Substitutions in a minibinder against a DUF3168 domain-containing protein

The surface that the binder covers on this DUF3168 domain-containing protein comprises the N-terminus and first helix, a short strand with its flanking loops, and a strand and loop from later in the chain. It presents a mixture of nonpolar side chains, polar groups and backbone.

Target sequence: MADLQSALFSRLTTALSGSIGTRAYWSKVPQGAAMPYLRMQTVSDPRPEHLGGYDESRITRVQVDVFSRSYAEARAISESIISAVAQPATVAGVKFGRTKAEGPRDLGEDVEGVGYVHRLSLDLLAEHSLA

Starting binder sequence: SRQEEVVSRMQTLLDAIFSLLLKIEDNPKAKKFSAEYMRKFVDIRELFNNAAADGDMSEAQEREIWRRIMRLKNALERILEEAQ

The two are predicted to dock like this:
């Protein structure tokens, strides 16, 4: 069954495999995850997948955070995300329209036991429907 | 630690499974399976991430995650074999 979460995971990891491999995570990040990685969180979804799918095109706002020990790396990855989602595409049974990106916002901080971690945060306005 | 070794091995297998999914997406005969199996992969990863979040995976969680990983890997390998 096609859905936004699995399709967006596929789309971003495919585009960014050279930098993040498969290290893109919905909501929770596993302990000890190597950097760089992405965290994806639904911010606004007027029609959640509670019915196992969706009936028509809708826009979901997804926050994508880029975590890295290098600002230059985080910046390059954020720019790659923006480029990767700019054009329509069909991925894993989901048809994406043009996705607007807002940001990035610099939300880096010192993390106890780790040191300074760069966090660049994007909001993606992902228009999508079943293919 | 043992917990860290288990998590590392699971992550290695999950990476291998994703490589198989990329092959499925790129294969015209197998691509029809992409949506179903990508969803299954994401579900297993969420189960894994939840179990590993506190660094304290129970024996039951470990067993269930291993079972799902191996079933998914075997299914994808068979799909690709039959598509070749």
């Amino acid at each position: 069954m096609a859905d936004l979460q699995s399709a967006l995971f596929s789309r971003l990891t495919t585009a960014l495999s050279g930098s993040i491999g498969t290290r893109a995570y919905w909501s929770k990040v596993p302990q000890g995850a190597a950097m760089p990685y992405l965290r994806m969180q639904t911010v606004s979804d007027p029609r959640p997948e509670h019915l196992g799918g969706y009936d028509e095109s809708r826009i979901t706002r997804v926050q994508v955070d880029v975590f890295s020990r290098s600002y230059a790396e985080a910046r390059a990855i954020s720019e790659s995300i923006i480029s990767a989602v700019a054009q329509p595409a069909t991925v894993a049974g989901v048809k994406f329209g043009r996705t607007k990106a807002e940001g990035p916002r610099d939300l880096g901080e010192d993390v106890e036991g780790v040191g300074y971690v760069h966090r660049l945060s994007l909001d993606l306005l992902a228009e999508h429907s079943l293919a | 630690s043992r917990q860290e070794e288990v998590v590392s091995r699971m992550q290695t297998l999950l990476d291998a499974i994703f490589s198989l999914l990329l092959k499925i997406e790129d294969n015209p005969k197998a691509k029809k399976f992409s949506a179903e199996y990508m969803r299954k992969f994401v579900d297993i990863r969420e189960l894994f991430n939840n179990a590993a979040a506190d660094g304290d995976m129970s024996e039951a969680q470990e067993r269930e995650i291993w079972r799902r990983i191996m079933r998914l890997k075997n299914a994808l390998e068979r799909i690709l074999e039959e598509a070749q």

All structures and binding changes described here come from computation, and none is measured in the laboratory. The starting binder, an 84-residue helical protein, has no reliably predicted position on the target. It serves as the initial lead, and each variant is built on and compared with the current lead. Target residues are labelled as such, and all others belong to the binder.

1. Our calculations indicate that E25->S in helix 1, together with F41->V in helix 2, disfavors complex formation. Both substitutions shorten a side chain, one removing a charge and the other an aromatic ring. Neither the lead nor the variant is placed with confidence, so the decline cannot be traced to a contact, and the starting design is kept.

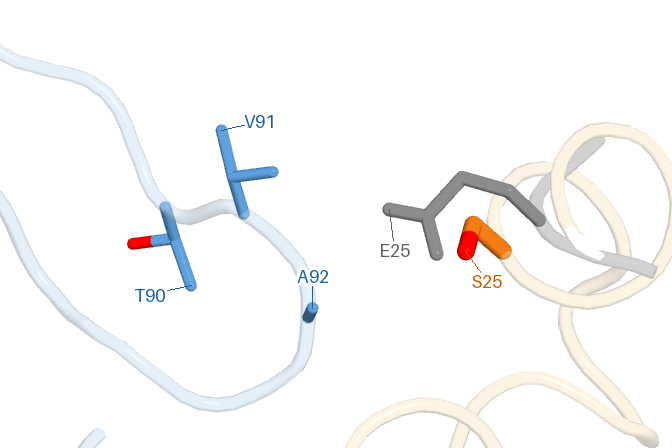
E25->S near target T90, V91 and A92, with the old side chain in gray, the new one in orange and target residues in blue. Here and below, any dashes link polar atoms that lie close in one sampled model; some don't hold up in repeat predictions, and the text doesn't count them.

2. For F48->P in helix 2 with D54->L in the following loop, the prediction is that binding goes down. Proline lacks the amide hydrogen that a helix needs, and leucine puts a hydrocarbon in place of a charge. Either could be costly, but the binding mode remains unresolved and offers no explanation. The pair is discarded.

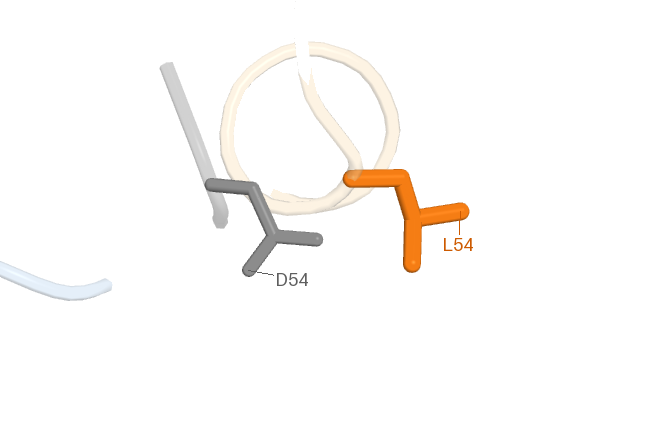
D54->L, with the old binder laid onto the new pose and no target residue close enough to be drawn.

3. V42->I is predicted to render the binder less potent than the current lead. This conservative change in helix 2 adds a methylene to a branched side chain. With the docking still uncertain, there are no dependable contacts to account for the result, and valine stays.

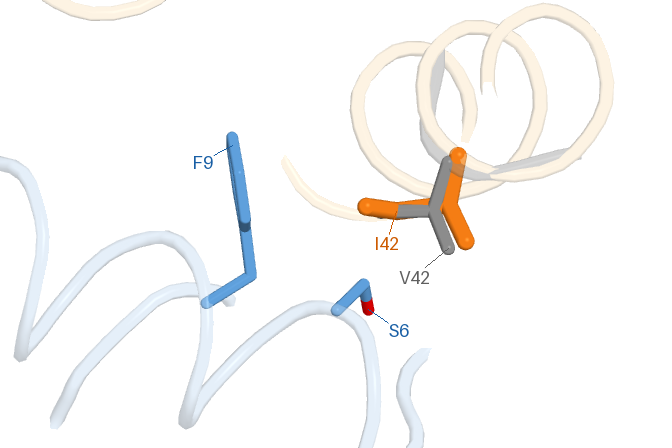
V42->I beside target S6 and F9.

4. In modelled binding, L14->A makes the binder far superior to the current lead. The complex now has a defined arrangement, in which A14 on helix 1 only grazes target T22. So slight a contact is unlikely to supply the gain. More plausibly, leucine obstructs the approach to this loop or alters how the binder's helices pack, and alanine lets neighboring residues reach the target. This variant becomes the lead.

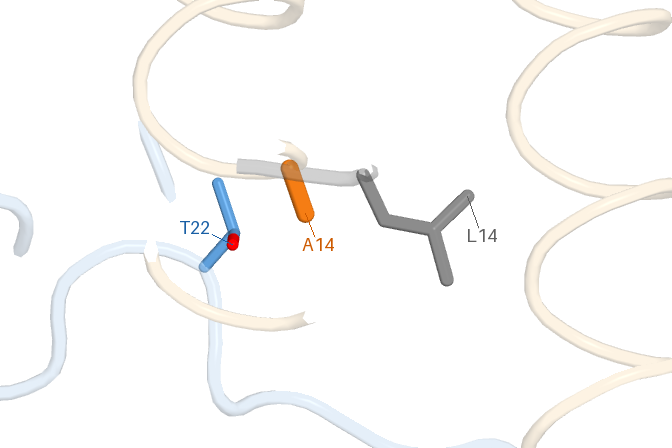
L14->A beside target T22.

5. The calculations indicate that A35->E disfavors complex formation. A35 in helix 2 rests against target A2. Glutamate keeps that contact and adds a hydrogen bond to the A2 backbone, while R39 gains one to the backbone of target M1. However, E25 loses its hydrogen bond to the backbone of target A92, and M38 leaves target S6 and A92. The larger, charged residue may shift the binder toward the target's N-terminus at the expense of more useful contacts. Alanine is retained.

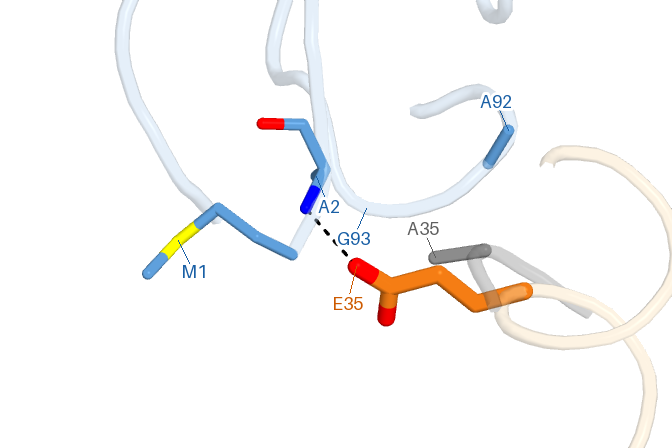
A35->E among target M1, A2, A92 and G93.

6. For E46->R, predicted binding is essentially flat. E46 in helix 2 lies at the margin of target Q5 and W26, whereas arginine hydrogen-bonds to Q5 and lies against W26. Meanwhile, neighboring R45 gives up its hydrogen bond to the backbone of target A24. The gain and loss may offset each other, and the lead is unchanged.

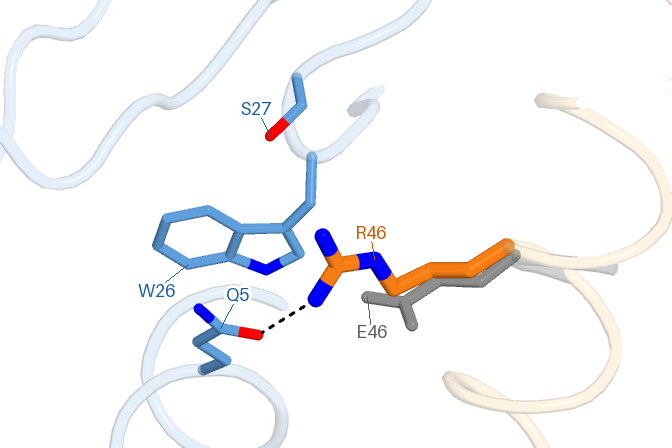
E46->R near target Q5, W26 and S27.

7. E25->Q combined with A53->G is expected to render the binder much less potent than the current lead. Q25 no longer hydrogen-bonds to the backbone of target A92 and merely brushes target S10. At the end of helix 2, G53 keeps the backbone hydrogen bond to target Q31 but loses alanine's contact with target K28. New packing of F48 on target P30 does not compensate. Loss of the carboxylate, a strong hydrogen-bond acceptor, and the flexibility of glycine are both plausible causes, and neither substitution is kept.

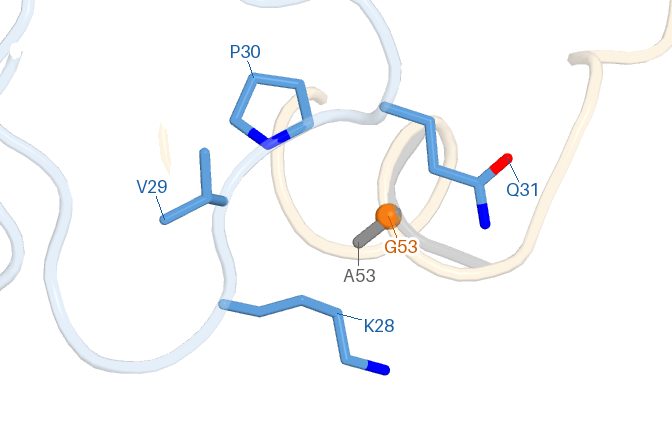
A53->G beside target K28, V29, P30 and Q31.

8. A53->Q presumably leaves the binder on par with the current lead in predicted binding. Glutamine still packs against target K28, the backbone hydrogen bond to target Q31 passes from position 53 to G55, and F48 gains contact with target P30. The salt bridge between D54 and target K28 disappears with no evident net cost. This edge of the interface seems able to rearrange around a longer side chain, but A53 stays.

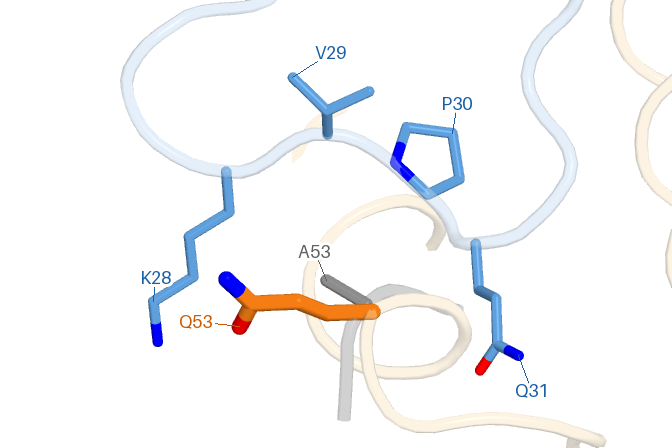
A53->Q beside target K28, V29, P30 and Q31.

9. Our calculations indicate that R45->I is neutral toward complex formation. R45 in helix 2 packs against target F9 and donates hydrogen bonds to the backbone of target T22 and A24. Isoleucine has no side-chain donor and makes no persistent contact. Arginine therefore appears to contribute little overall, perhaps because confining and desolvating a long, charged side chain costs about as much as its bonds return. The substitution is not adopted.

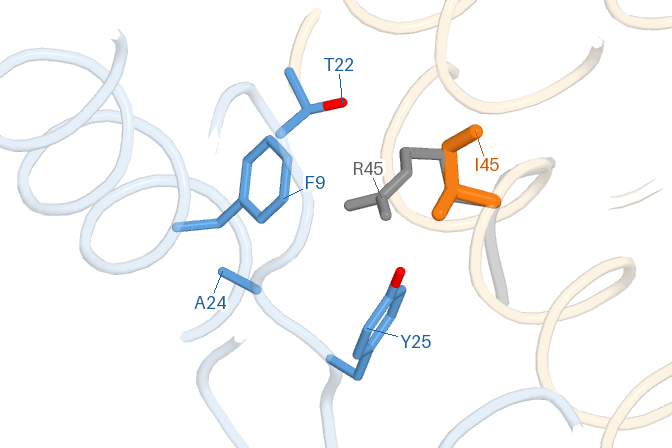
R45->I facing target F9, T22, A24 and Y25.

10. When D15->Q accompanies R45->I, the prediction is again that binding is flat. D15 in helix 1 hydrogen-bonds to the side chain and backbone of target T22, while glutamine simply rests against that residue. I45 again lacks a lasting contact, and M38 loses its packing on target F9. As R45->I alone is neutral, the aspartate's bonds appear dispensable in this setting. The lead stands.

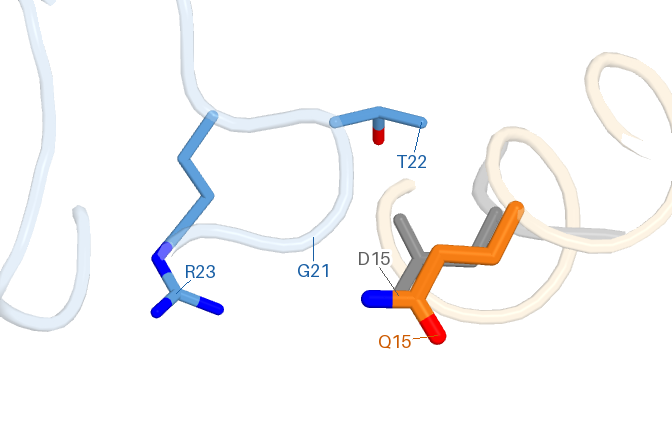
D15->Q beside target G21, T22 and R23.

11. E36->K with E46->W, both in helix 2, is predicted to render the binder less potent than the current lead. E36 makes glancing contact with target M1, which lysine does not maintain. Tryptophan, despite its size, only skims target W26. Farther away, E25 loses its hydrogen bond to target A92 and M38 its packing there. Release of A92 also accompanies the declines in variants 5 and 7, suggesting that this contact matters. Both glutamates are kept.

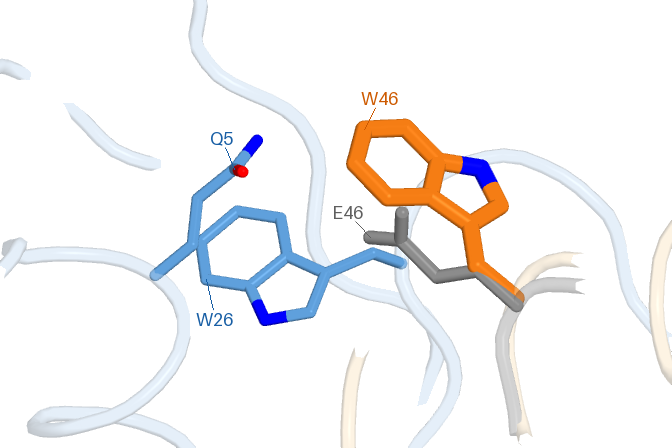
E46->W near target Q5 and W26.

12. In the model, R45->Q together with E46->N makes the binder superior to the current lead. Q45 preserves packing on target F9, though without arginine's bonds to the target backbone, and N46 forms a hydrogen bond to target Q5. Neutral amides may suit this patch because they are cheaper to desolvate than charged groups. A bond to Q5 brings no net gain in variant 6, however, and neither substitution is tested alone, so the credit belongs to the pair. Both are carried forward.

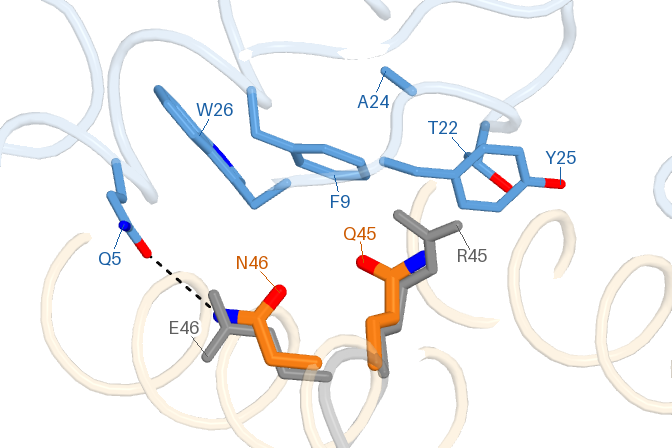
R45->Q and E46->N facing target Q5, F9, T22, A24, Y25 and W26.

13. The calculations indicate that V7->I is neutral toward complex formation. V7 in helix 1 lightly touches the target loop from P30 to A33, and the larger isoleucine packs on P30. In exchange, Q3 loses its packing and hydrogen bond at target Q31, and D15 its bond to the backbone of target T22. The extra bulk may improve one contact while nudging the helix away from others. Valine remains.

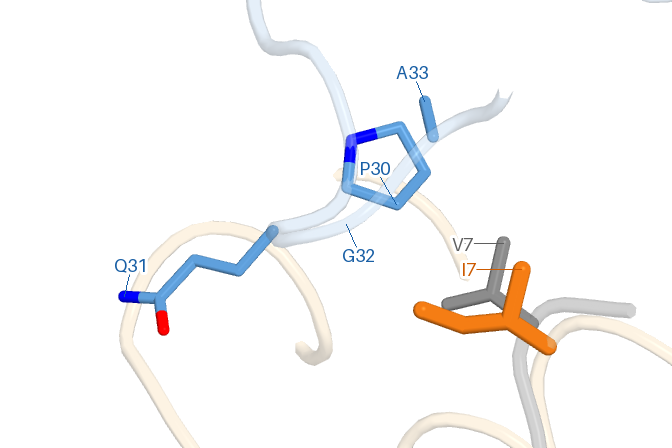
V7->I beside target P30, Q31, G32 and A33.

14. For D15->T with A52->N, predicted binding is sharply down. T15 retains only a faint contact with target T22 in place of aspartate's hydrogen bonds. A52 in helix 2 packs on target P30 and bonds backbone to backbone with target Q31. Asparagine keeps the packing and still bonds to the Q31 backbone, but the main-chain pairing is gone. Q3 and Q11 also lose hydrogen bonds to target Q31 and T22, respectively. Since variant 10 tolerates the loss of D15's bonds, crowding at position 52 or threonine's poor fit in a helix may matter more. The pair is discarded.

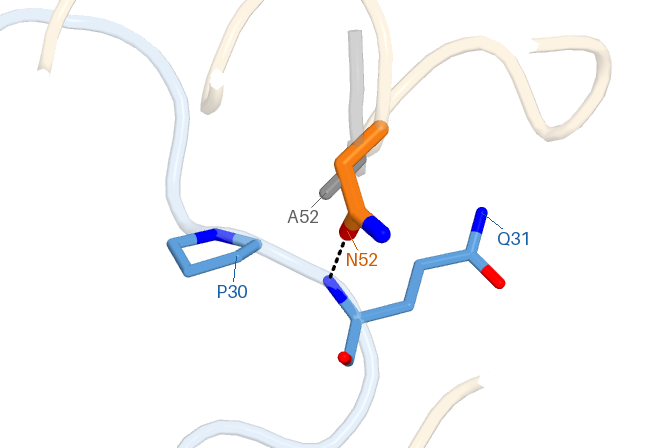
A52->N beside target P30 and Q31.

15. N49->S with L76->S is expected to render the binder more potent than the current lead. N49 in helix 2 packs against target Y25 and P30, whereas serine hydrogen-bonds to the backbone of target K28. Q11 gains packing on target Y25 and a bond to the backbone of target T22, and V7 meets target G32, although Q3 loses its packing on target Q31. The smaller residue at 49 may let helix 1 settle closer. Position 76 in helix 3 has no sustained target contact before or after, but an indirect effect cannot be excluded. Both substitutions enter the lead.

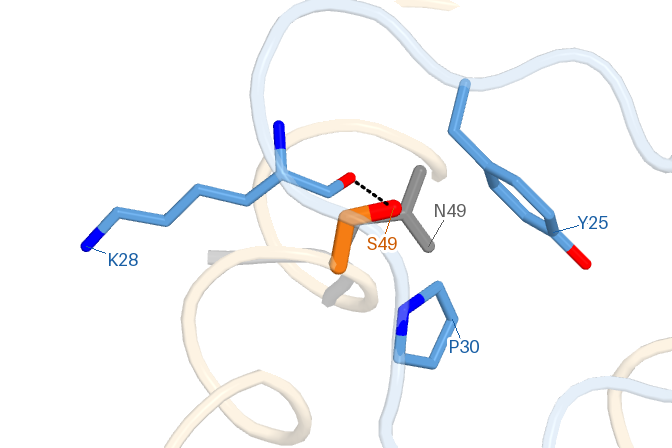
N49->S among target Y25, K28 and P30.

16. F48->L presumably leaves predicted binding on par with that of the current lead. The phenylalanine ring in helix 2 lies against target P30, which leucine scarcely reaches. S49 gains packing on target K28, while V7 leaves target G32, and Q3 and Q45 lose hydrogen bonds to the backbone of target Q31 and A24, respectively. The contacts do not explain why these losses are tolerated, but an aromatic ring seems optional here. F48 is kept.

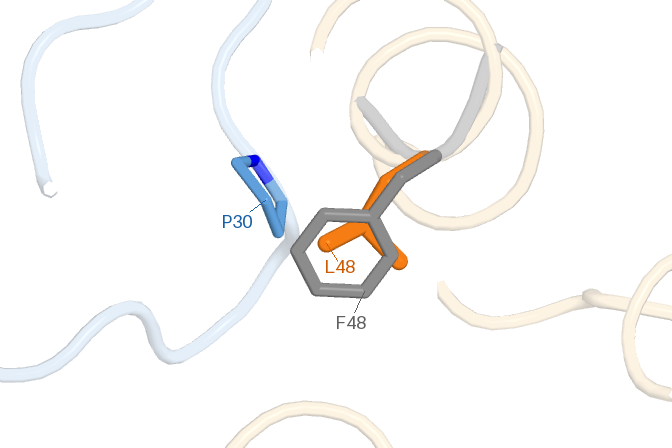
F48->L beside target P30.

17. Our calculations indicate that Q3->L with F41->I disfavors complex formation. Leucine in helix 1 cannot reproduce Q3's hydrogen bond to the backbone of target Q31 and makes no stable contact. F41 packs on target F9 and T22, whereas isoleucine only grazes F9. V7, V42 and Q45 also lose contacts with target G32, Q5 and A24, respectively. Q3's bond is lost without penalty in variants 13 and 16, making removal of the ring the likelier cause, although it is not isolated. The lead is retained.

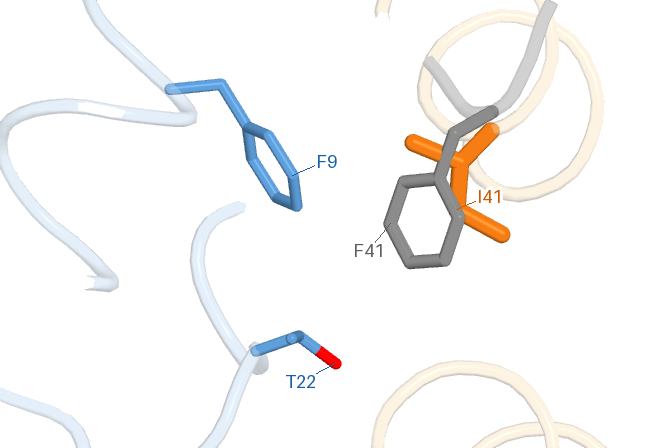
F41->I facing target F9 and T22.

The best design overall is variant 15, which carries L14->A, R45->Q, E46->N, N49->S and L76->S. It has a confidently modelled interface and is predicted to bind far better than the starting design.

Final binder sequence: SRQEEVVSRMQTLADAIFSLLLKIEDNPKAKKFSAEYMRKFVDIQNLFSNAAADGDMSEAQEREIWRRIMRLKNASERILEEAQ

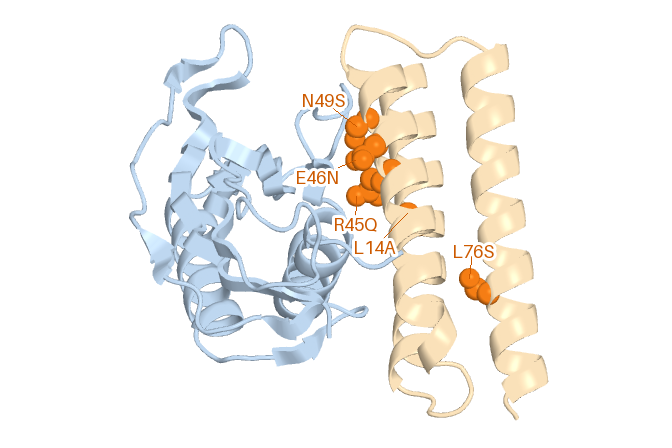
The final complex, with the target in pale blue, the binder in pale orange and side chains that differ from the start as orange spheres.

Against this target, the predictions favor a nonpolar center bordered by polar groups that reach the target's backbone. F18, M38, F41 and V42 cover target F9 and its surroundings, and the results are consistent with a preference for an aromatic ring at 41. Q11, D15 and, in the final model, Q45 hydrogen-bond along target T22 to Y25, although the bonds from 15 and 45 appear replaceable. At one end of the site, E25 accepts a hydrogen bond from target A92, and R39 pairs with target D3. At the other, V7, F48 and A52 pack around target P30, while S49 bonds to the backbone of target K28.

The predictions most clearly favor a small residue at 14, with alanine well ahead of leucine. They also favor alanine over glutamate at 35, neutral amides together at 45 and 46, and serine at 49 in combination with serine at 76. They argue against changes that release target A92, and more tentatively against asparagine at 52 or glycine at 53, each tried only in a pair. An added contact brings little predicted benefit when it displaces others.